# Editing a nanobody against a bacterial DUF952 protein

The target is a bacterial DUF952 domain-containing protein, possibly a single domain of it: MLIIDTILHITKRKQWEQAKFAGIYQSESFESEGFIHCSTPQQITRVANYLFANQTGLVLLVIDAEKVTAEIRYETAEVDGELFPHIYGALNIDAVFKVIDFEPNQDGLFQLPKEV

The starting binder is a 125-residue nanobody: QVQLQESGGGLVQPGGSLRLSCAASGLTVSQHVMGWFRQAPGKEREFVAMIGRIEVITDYADSVKGRFTISRDNGKNTVYLQMDSLKPEDTAVYYCAAPILSDPSPFFLESWGSWGQGTQVTVSS

Folding the sequences together gives this model.
Amino acid sequence: MLIIDTILHITKRKQWEQAKFAGIYQSESFESEGFIHCSTPQQITRVANYLFANQTGLVLLVIDAEKVTAEIRYETAEVDGELFPHIYGALNIDAVFKVIDFEPNQDGLFQLPKEV
Amino acid sequence: QVQLQESGGGLVQPGGSLRLSCAASGLTVSQHVMGWFRQAPGKEREFVAMIGRIEVITDYADSVKGRFTISRDNGKNTVYLQMDSLKPEDTAVYYCAAPILSDPSPFFLESWGSWGQGTQVTVSS
Repeated sequence: MLIIDTILHITKRKQWEQAKFAGIYQSESFESEGFIHCSTPQQITRVANYLFANQTGLVLLVIDAEKVTAEIRYETAEVDGELFPHIYGALNIDAVFKVIDFEPNQDGLFQLPKEV
Repeated sequence: QVQLQESGGGLVQPGGSLRLSCAASGLTVSQHVMGWFRQAPGKEREFVAMIGRIEVITDYADSVKGRFTISRDNGKNTVYLQMDSLKPEDTAVYYCAAPILSDPSPFFLESWGSWGQGTQVTVSS
């Protein structure tokens, strides 16, 4: 039985399409913070509903953590004490094994896609 | 340019109540996560409460759950913190804040890029 150590990242579809041509992905906050914010499947809905409610045009990157070439650190959030995965470097796109359209429902909120 | 202006602080007895206000300009409070933080003398700034872009999505520090309520009035572009059952441990400068990046995590303090100047709350007999 294969279990993929999965972490997730929400980004704009257009930004992901550009990254596919470049072969690497960097989030918008990467330049100032030095890492890419990621979430576990158990964390993603809460993150999405805080940050992206009512926003369209998003994709969910489904990432195999074992294929990520940069260092992954699980760091404690000051707000709630939870550990969140952070990628300390650009994301090699071959670590992304699914890209799912990530759209809000009619009330503007997100749910974890079935494909995750 | 974003400006956040807190008001409503003061001196109150233990068990008392205060309502803090954060008037915003240069951003629309209904389009951002908004938060309250506090800093007591000699301590690091700590999270108190936050409210999402959809008003029902809120979180609170364990130390204030059940006593504090965050809310907002979109017509006044203002965020509130209702503080009830106040304790001496709540004495601090209270700051209103907003994240400024499109992909931040509001769970990390570093993602909060806009801050007010703060309002003092003192709880003592």

Residues are numbered sequentially along each chain, without an antibody numbering scheme. The site on the target includes a helical stretch from Arg46 to Leu51 and the loop after it, a strand and loop from Glu75 to Asp80, and a patch around Glu28, Ser29 and His37. The nanobody approached it mainly through CDR2 and CDR3.

All structures and binding effects here are computed, and none has been checked by experiment. Each mutant was made from the working design, the best so far, and compared with it.

## 1. p.Leu109Arg

With p.Leu109Arg in CDR3, predicted affinity was essentially unchanged. Leucine had rested against the target's Glu78 and hydrogen-bonded to it through the binder's backbone. Arginine kept both contacts and added a salt bridge, but exposed charge pairs compete with water, which may explain the lack of benefit. Leucine was retained.

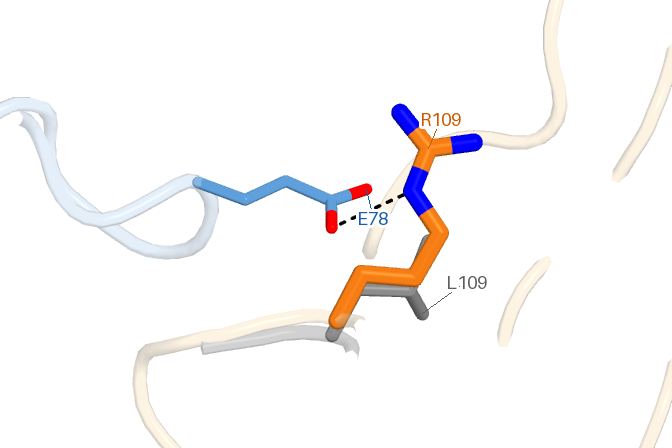
Binder edit p.Leu109Arg beside target Glu78, with the old side chain gray, the new one orange and the target blue. Throughout, dashed lines are the polar contacts of just the one model drawn; the text follows the consensus of the predictions, so the two can differ.

## 2. p.Gly52Asn

The CDR2 edit p.Gly52Asn left predicted binding about level. Glycine had only grazed the target's Tyr50, whereas asparagine lay against it and hydrogen-bonded to the backbone of target Asn49. Meanwhile, binder Thr58 lost its backbone hydrogen bond to Tyr50, so the changes may have canceled out. The edit was not kept.

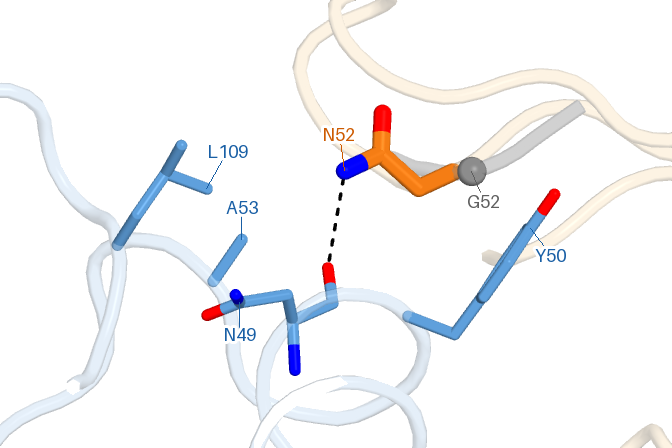
Binder edit p.Gly52Asn with target Asn49, Tyr50, Ala53 and Leu109.

## 3. p.Phe108Leu

The CDR3 mutant p.Phe108Leu was a far poorer predicted binder. Phenylalanine had nestled against the target's strand residues Glu75, Thr76 and Ala77, along with Phe84 and His86. With leucine, the binder could not be placed reliably. Hydrophobicity alone seemed insufficient on a surface that probably suits a broad, flat ring. Phe108 stayed.

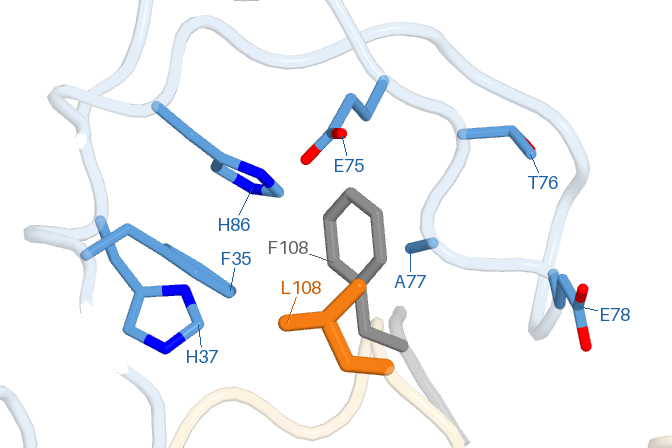
Binder edit p.Phe108Leu among target residues including Glu75, Thr76, Ala77 and His86.

## 4. p.Phe107Ser

Predicted affinity fell sharply with p.Phe107Ser, also in CDR3. The ring had sat among the target's Arg46, Val47, Tyr50, Val79 and Phe84, while its backbone hydrogen-bonded to that of Glu78 and Val79. The mutant yielded no dependable binding arrangement. Small, polar serine presumably left this largely hydrophobic pocket unfilled, and it was rejected.

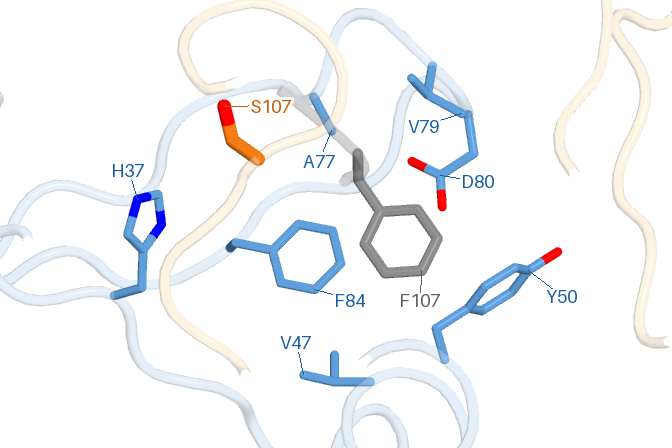
Binder edit p.Phe107Ser, laid onto the earlier design's pose, near target Val47, Tyr50, Val79 and Phe84.

## 5. p.Asp59Gly

In CDR2, p.Asp59Gly brought a large predicted loss. Aspartate had formed a salt bridge with target Arg46 and held target Tyr50 through close contact and both side-chain and backbone hydrogen bonds. Glycine has no carboxylate and makes the backbone more flexible, either of which could explain why the mutant's position on the target was uncertain. Asp59 remained.

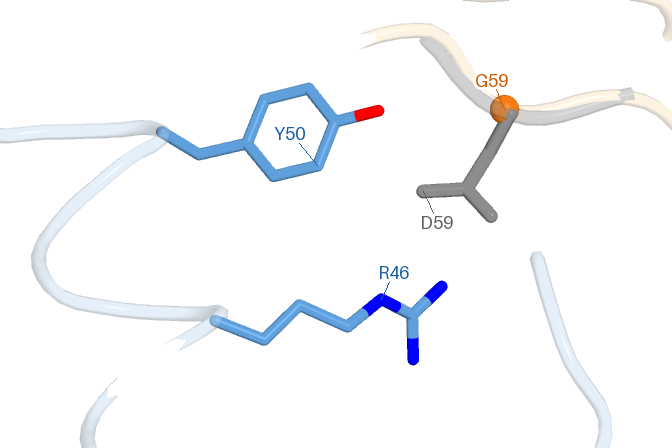
Binder edit p.Asp59Gly, laid onto the earlier design's pose, with target Arg46 and Tyr50.

## 6. p.Leu109Gln

Predicted affinity decreased with the CDR3 edit p.Leu109Gln. Glutamine made only glancing contact with target Glu78, giving up leucine's snug fit and the backbone hydrogen bond. Changing a side chain can thus disturb a bond made by the main chain, which plausibly contributed here. The working design was unchanged.

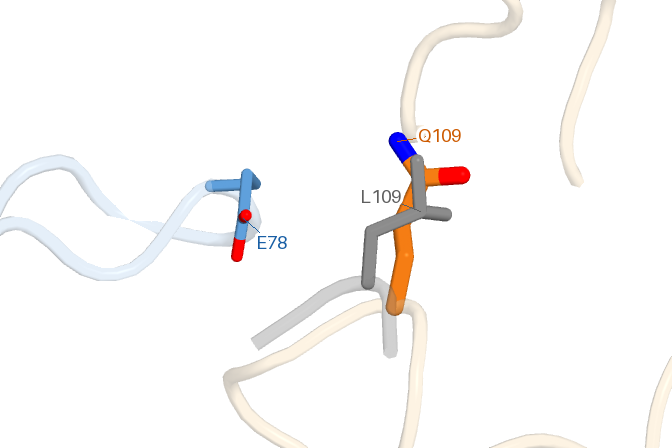
Binder edit p.Leu109Gln beside target Glu78.

## 7. p.Ser105Asn

A large predicted gain came from p.Ser105Asn in CDR3. Serine and asparagine both lay against target His37, and the contact changes occurred elsewhere. Binder Arg53 gained a hydrogen bond to the backbone of target Leu51, binder Ile57 reached target Leu109, and binder Phe107 reached target Asp80, while binder Met50 lost touch with target Val79.

The larger amide may have helped both loops settle against the target, though that is an inference. This mutant became the working design.

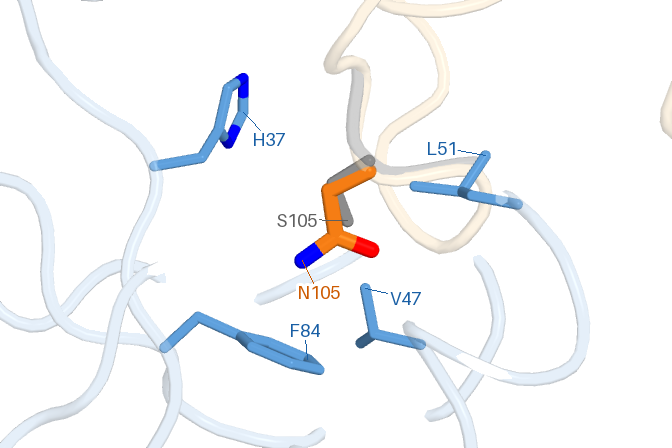
Binder edit p.Ser105Asn with target His37, Val47, Leu51 and Phe84.

## 8. p.Leu109Lys

With p.Leu109Lys in CDR3, the nanobody was a poorer predicted binder. Lysine preserved leucine's contact and backbone hydrogen bond with target Glu78, so the contacts do not explain the decline. Unlike arginine, it formed no salt bridge: a positive charge beside an acid does not guarantee pairing. Leucine stayed.

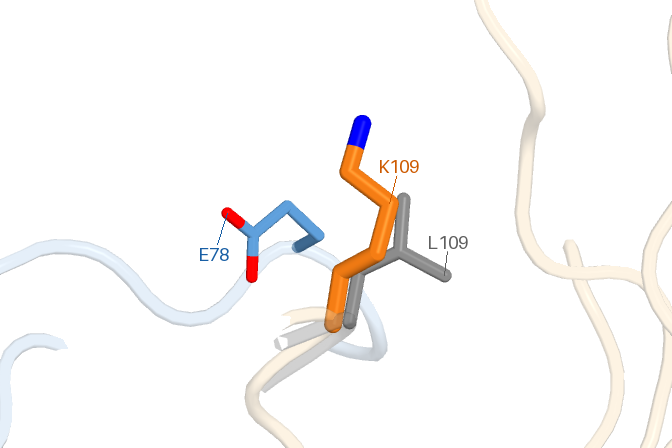
Binder edit p.Leu109Lys beside target Glu78.

## 9. p.Gln31Glu

The CDR1 edit p.Gln31Glu increased predicted affinity. Neither glutamine nor glutamate touched the target consistently, and binder Arg53 lost its hydrogen bond to the backbone of target Leu51. The added negative charge may have acted indirectly, but the contacts offer no explanation. Glu31 joined Asn105 in the working design.

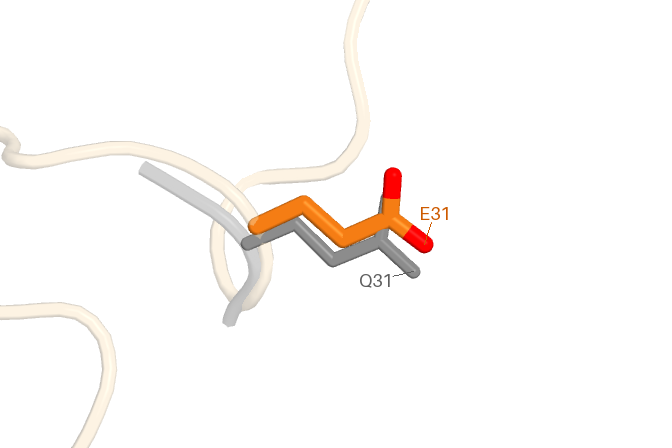
Binder edit p.Gln31Glu, with no target residue close enough to be drawn.

## 10. p.Phe107Thr

By the model, the CDR3 mutant p.Phe107Thr was much less likely to bind. Phenylalanine had occupied the target pocket around Val47, Tyr50, Val79 and Phe84, by then also touching Asp80. Threonine has a methyl group that serine lacks, yet it too gave no trustworthy complex. Both probably fell well short of the ring's nonpolar bulk, and Phe107 was kept.

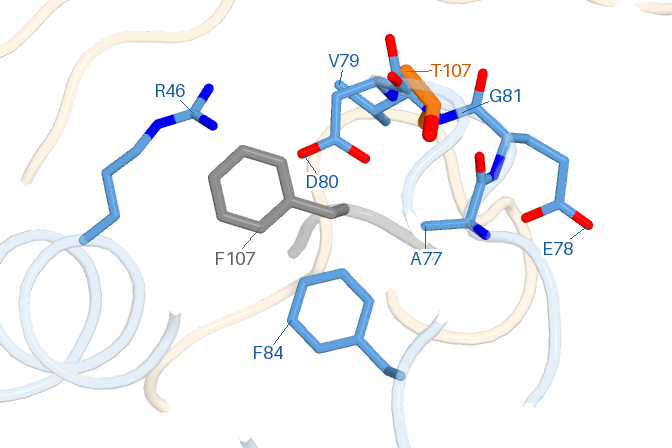
Binder edit p.Phe107Thr, laid onto the earlier design's pose, near target Arg46, Val79, Asp80 and Phe84.

## 11. p.Asp59Glu

Predicted affinity dropped steeply with p.Asp59Glu in CDR2. Glutamate reproduced aspartate's salt bridge to target Arg46 and its interactions with target Tyr50. Elsewhere, binder Pro106 left Tyr50, binder Arg53 met target Leu51 and Phe52, and binder Ser102 gained a backbone hydrogen bond to target Glu28.

The extra methylene may have shifted the binder's seating, although these contacts hardly account for so large an effect. The edit was discarded.

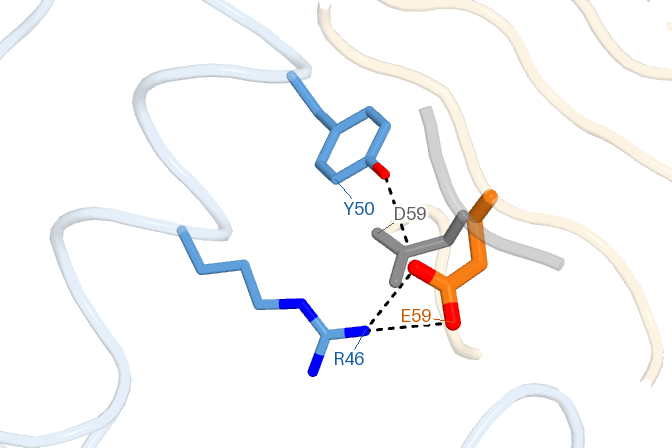
Binder edit p.Asp59Glu with target Arg46 and Tyr50.

## 12. p.Ile54Tyr

The CDR2 edit p.Ile54Tyr produced a large predicted loss. Isoleucine had fitted against the target's Ala53, Gly108 and Leu109, whereas tyrosine lay against Asn54 instead. Binder Arg53 gained contacts with target residues Tyr50 to Phe52, including a backbone hydrogen bond. However, binder Ile57 parted from target Leu109, binder Val33 left Tyr50, and binder Asp59 lost its side-chain hydrogen bond to Tyr50.

The ring was probably too bulky for this niche and displaced the loop. Ile54 remained.

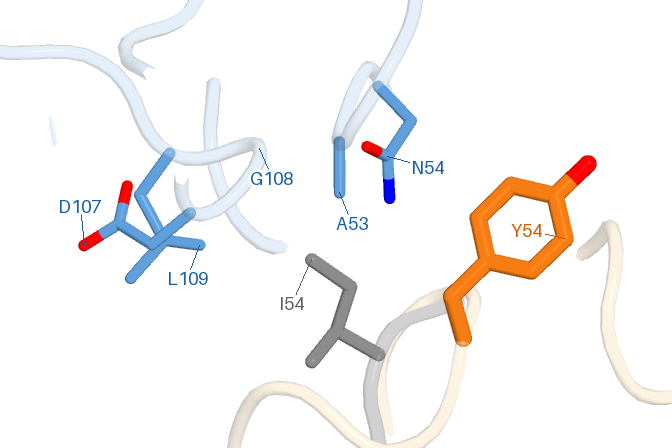
Binder edit p.Ile54Tyr with target Ala53, Asn54, Gly108 and Leu109.

## 13. p.Asp103Arg

Reversing a CDR3 charge with p.Asp103Arg gave a far poorer predicted binder. Aspartate had hydrogen-bonded to the target's Ser27 and Ser29 and to the backbone of Glu28 and Ser29, despite the nearby negative charge of Glu28. Arginine merely brushed Glu28 and Ser32. Binder Leu101, Ser102 and Phe107 also lost contacts, though binder Arg53 regained its bond to target Leu51.

A short hydrogen-bond acceptor apparently mattered more than relieving repulsion, and Asp103 was retained.

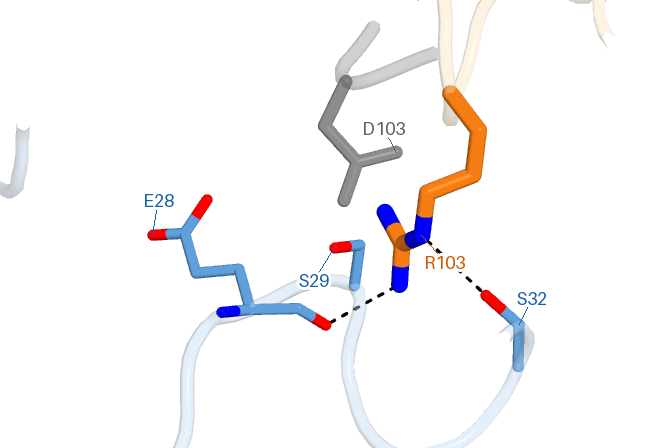
Binder edit p.Asp103Arg, with the old binder laid onto the new pose, near target Glu28, Ser29 and Ser32.

## 14. p.Arg53Phe

With p.Arg53Phe in CDR2, predicted affinity decreased. Arginine had hydrogen-bonded to the backbone of target Ala53 and leaned on target Gln55. Phenylalanine touched target Leu51 and Ala53, but its ring cannot donate such a bond. The nonpolar contact seemed a poor trade at this loop, and arginine stayed.

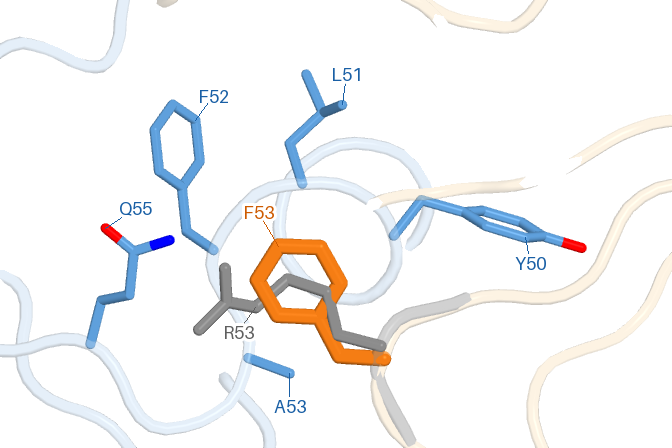
Binder edit p.Arg53Phe with target Leu51, Phe52, Ala53 and Gln55.

## 15. p.Pro104Val

The CDR3 mutant p.Pro104Val was a better predicted binder. Proline had contacted target Leu51, while valine rested against target His37, beside binder Asn105. Binder Ile57 also regained contact with target Asn49. Releasing proline's backbone constraint may have let a compact hydrophobic side chain find a better seat. Val104 was carried into the working design.

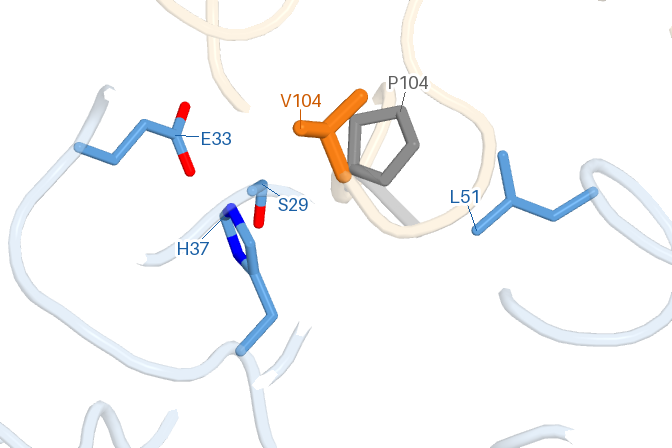
Binder edit p.Pro104Val with target Ser29, Glu33, His37 and Leu51.

## 16. p.Asp59Glu

On the background containing Val104, the CDR2 edit p.Asp59Glu gave a predicted loss, milder than before. Glutamate kept the salt bridge to target Arg46 and the backbone hydrogen bond to target Tyr50, but lost aspartate's side-chain bond and close fit to that tyrosine. Binder Val33 and Arg53 gained contacts with target Leu51 and Phe52, respectively, while binder Ile57 left target Asn49.

As in mutant 11, binder Pro106 also left Tyr50, suggesting that the longer acid disturbed the fit around this ring. Asp59 was kept.

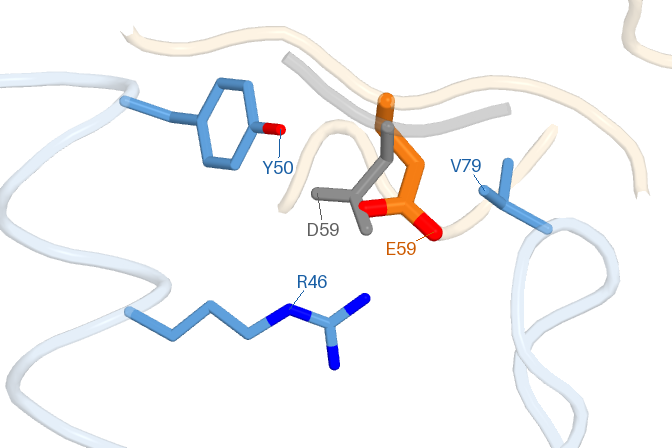
Binder edit p.Asp59Glu with target Arg46, Tyr50 and Val79.

## The resulting design

The best design carried p.Gln31Glu + p.Pro104Val + p.Ser105Asn. It was a far better predicted binder than the starting nanobody, with a confidently modeled interface.

Its sequence was: QVQLQESGGGLVQPGGSLRLSCAASGLTVSEHVMGWFRQAPGKEREFVAMIGRIEVITDYADSVKGRFTISRDNGKNTVYLQMDSLKPEDTAVYYCAAPILSDVNPFFLESWGSWGQGTQVTVSS

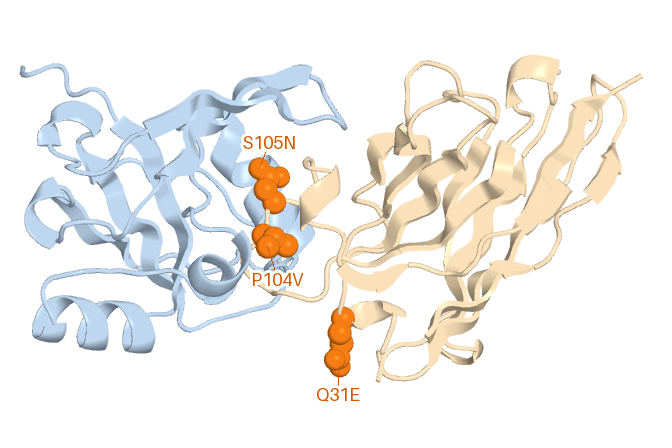
The final complex, with the target pale blue, the binder pale orange and side chains that differ from the start as orange spheres.

## What this target wants

The predictions favor large aromatic side chains at binder positions 107 and 108: Phe107 in the pocket around target Val47, Tyr50 and Val79, and Phe108 against the strand from Glu75 to Ala77. They also favor short acids at binder positions 59 and 103, facing target Arg46 and Tyr50 and the Ser29 patch, respectively.

In CDR2, the models prefer a hydrogen-bond donor at binder position 53 and a compact hydrophobe at 54. In CDR3, leucine or arginine served at 109. The predicted gains came from Val104 and Asn105 beside target His37 and, for unclear reasons, from Glu31 outside the interface.

The predictions argue against shrinking the aromatic anchors, lengthening or removing the Asp59 side chain, reversing the charge at 103, placing aromatic rings at 53 or 54, and using glutamine or lysine at 109. An added salt bridge or hydrogen bond did not by itself ensure higher predicted affinity.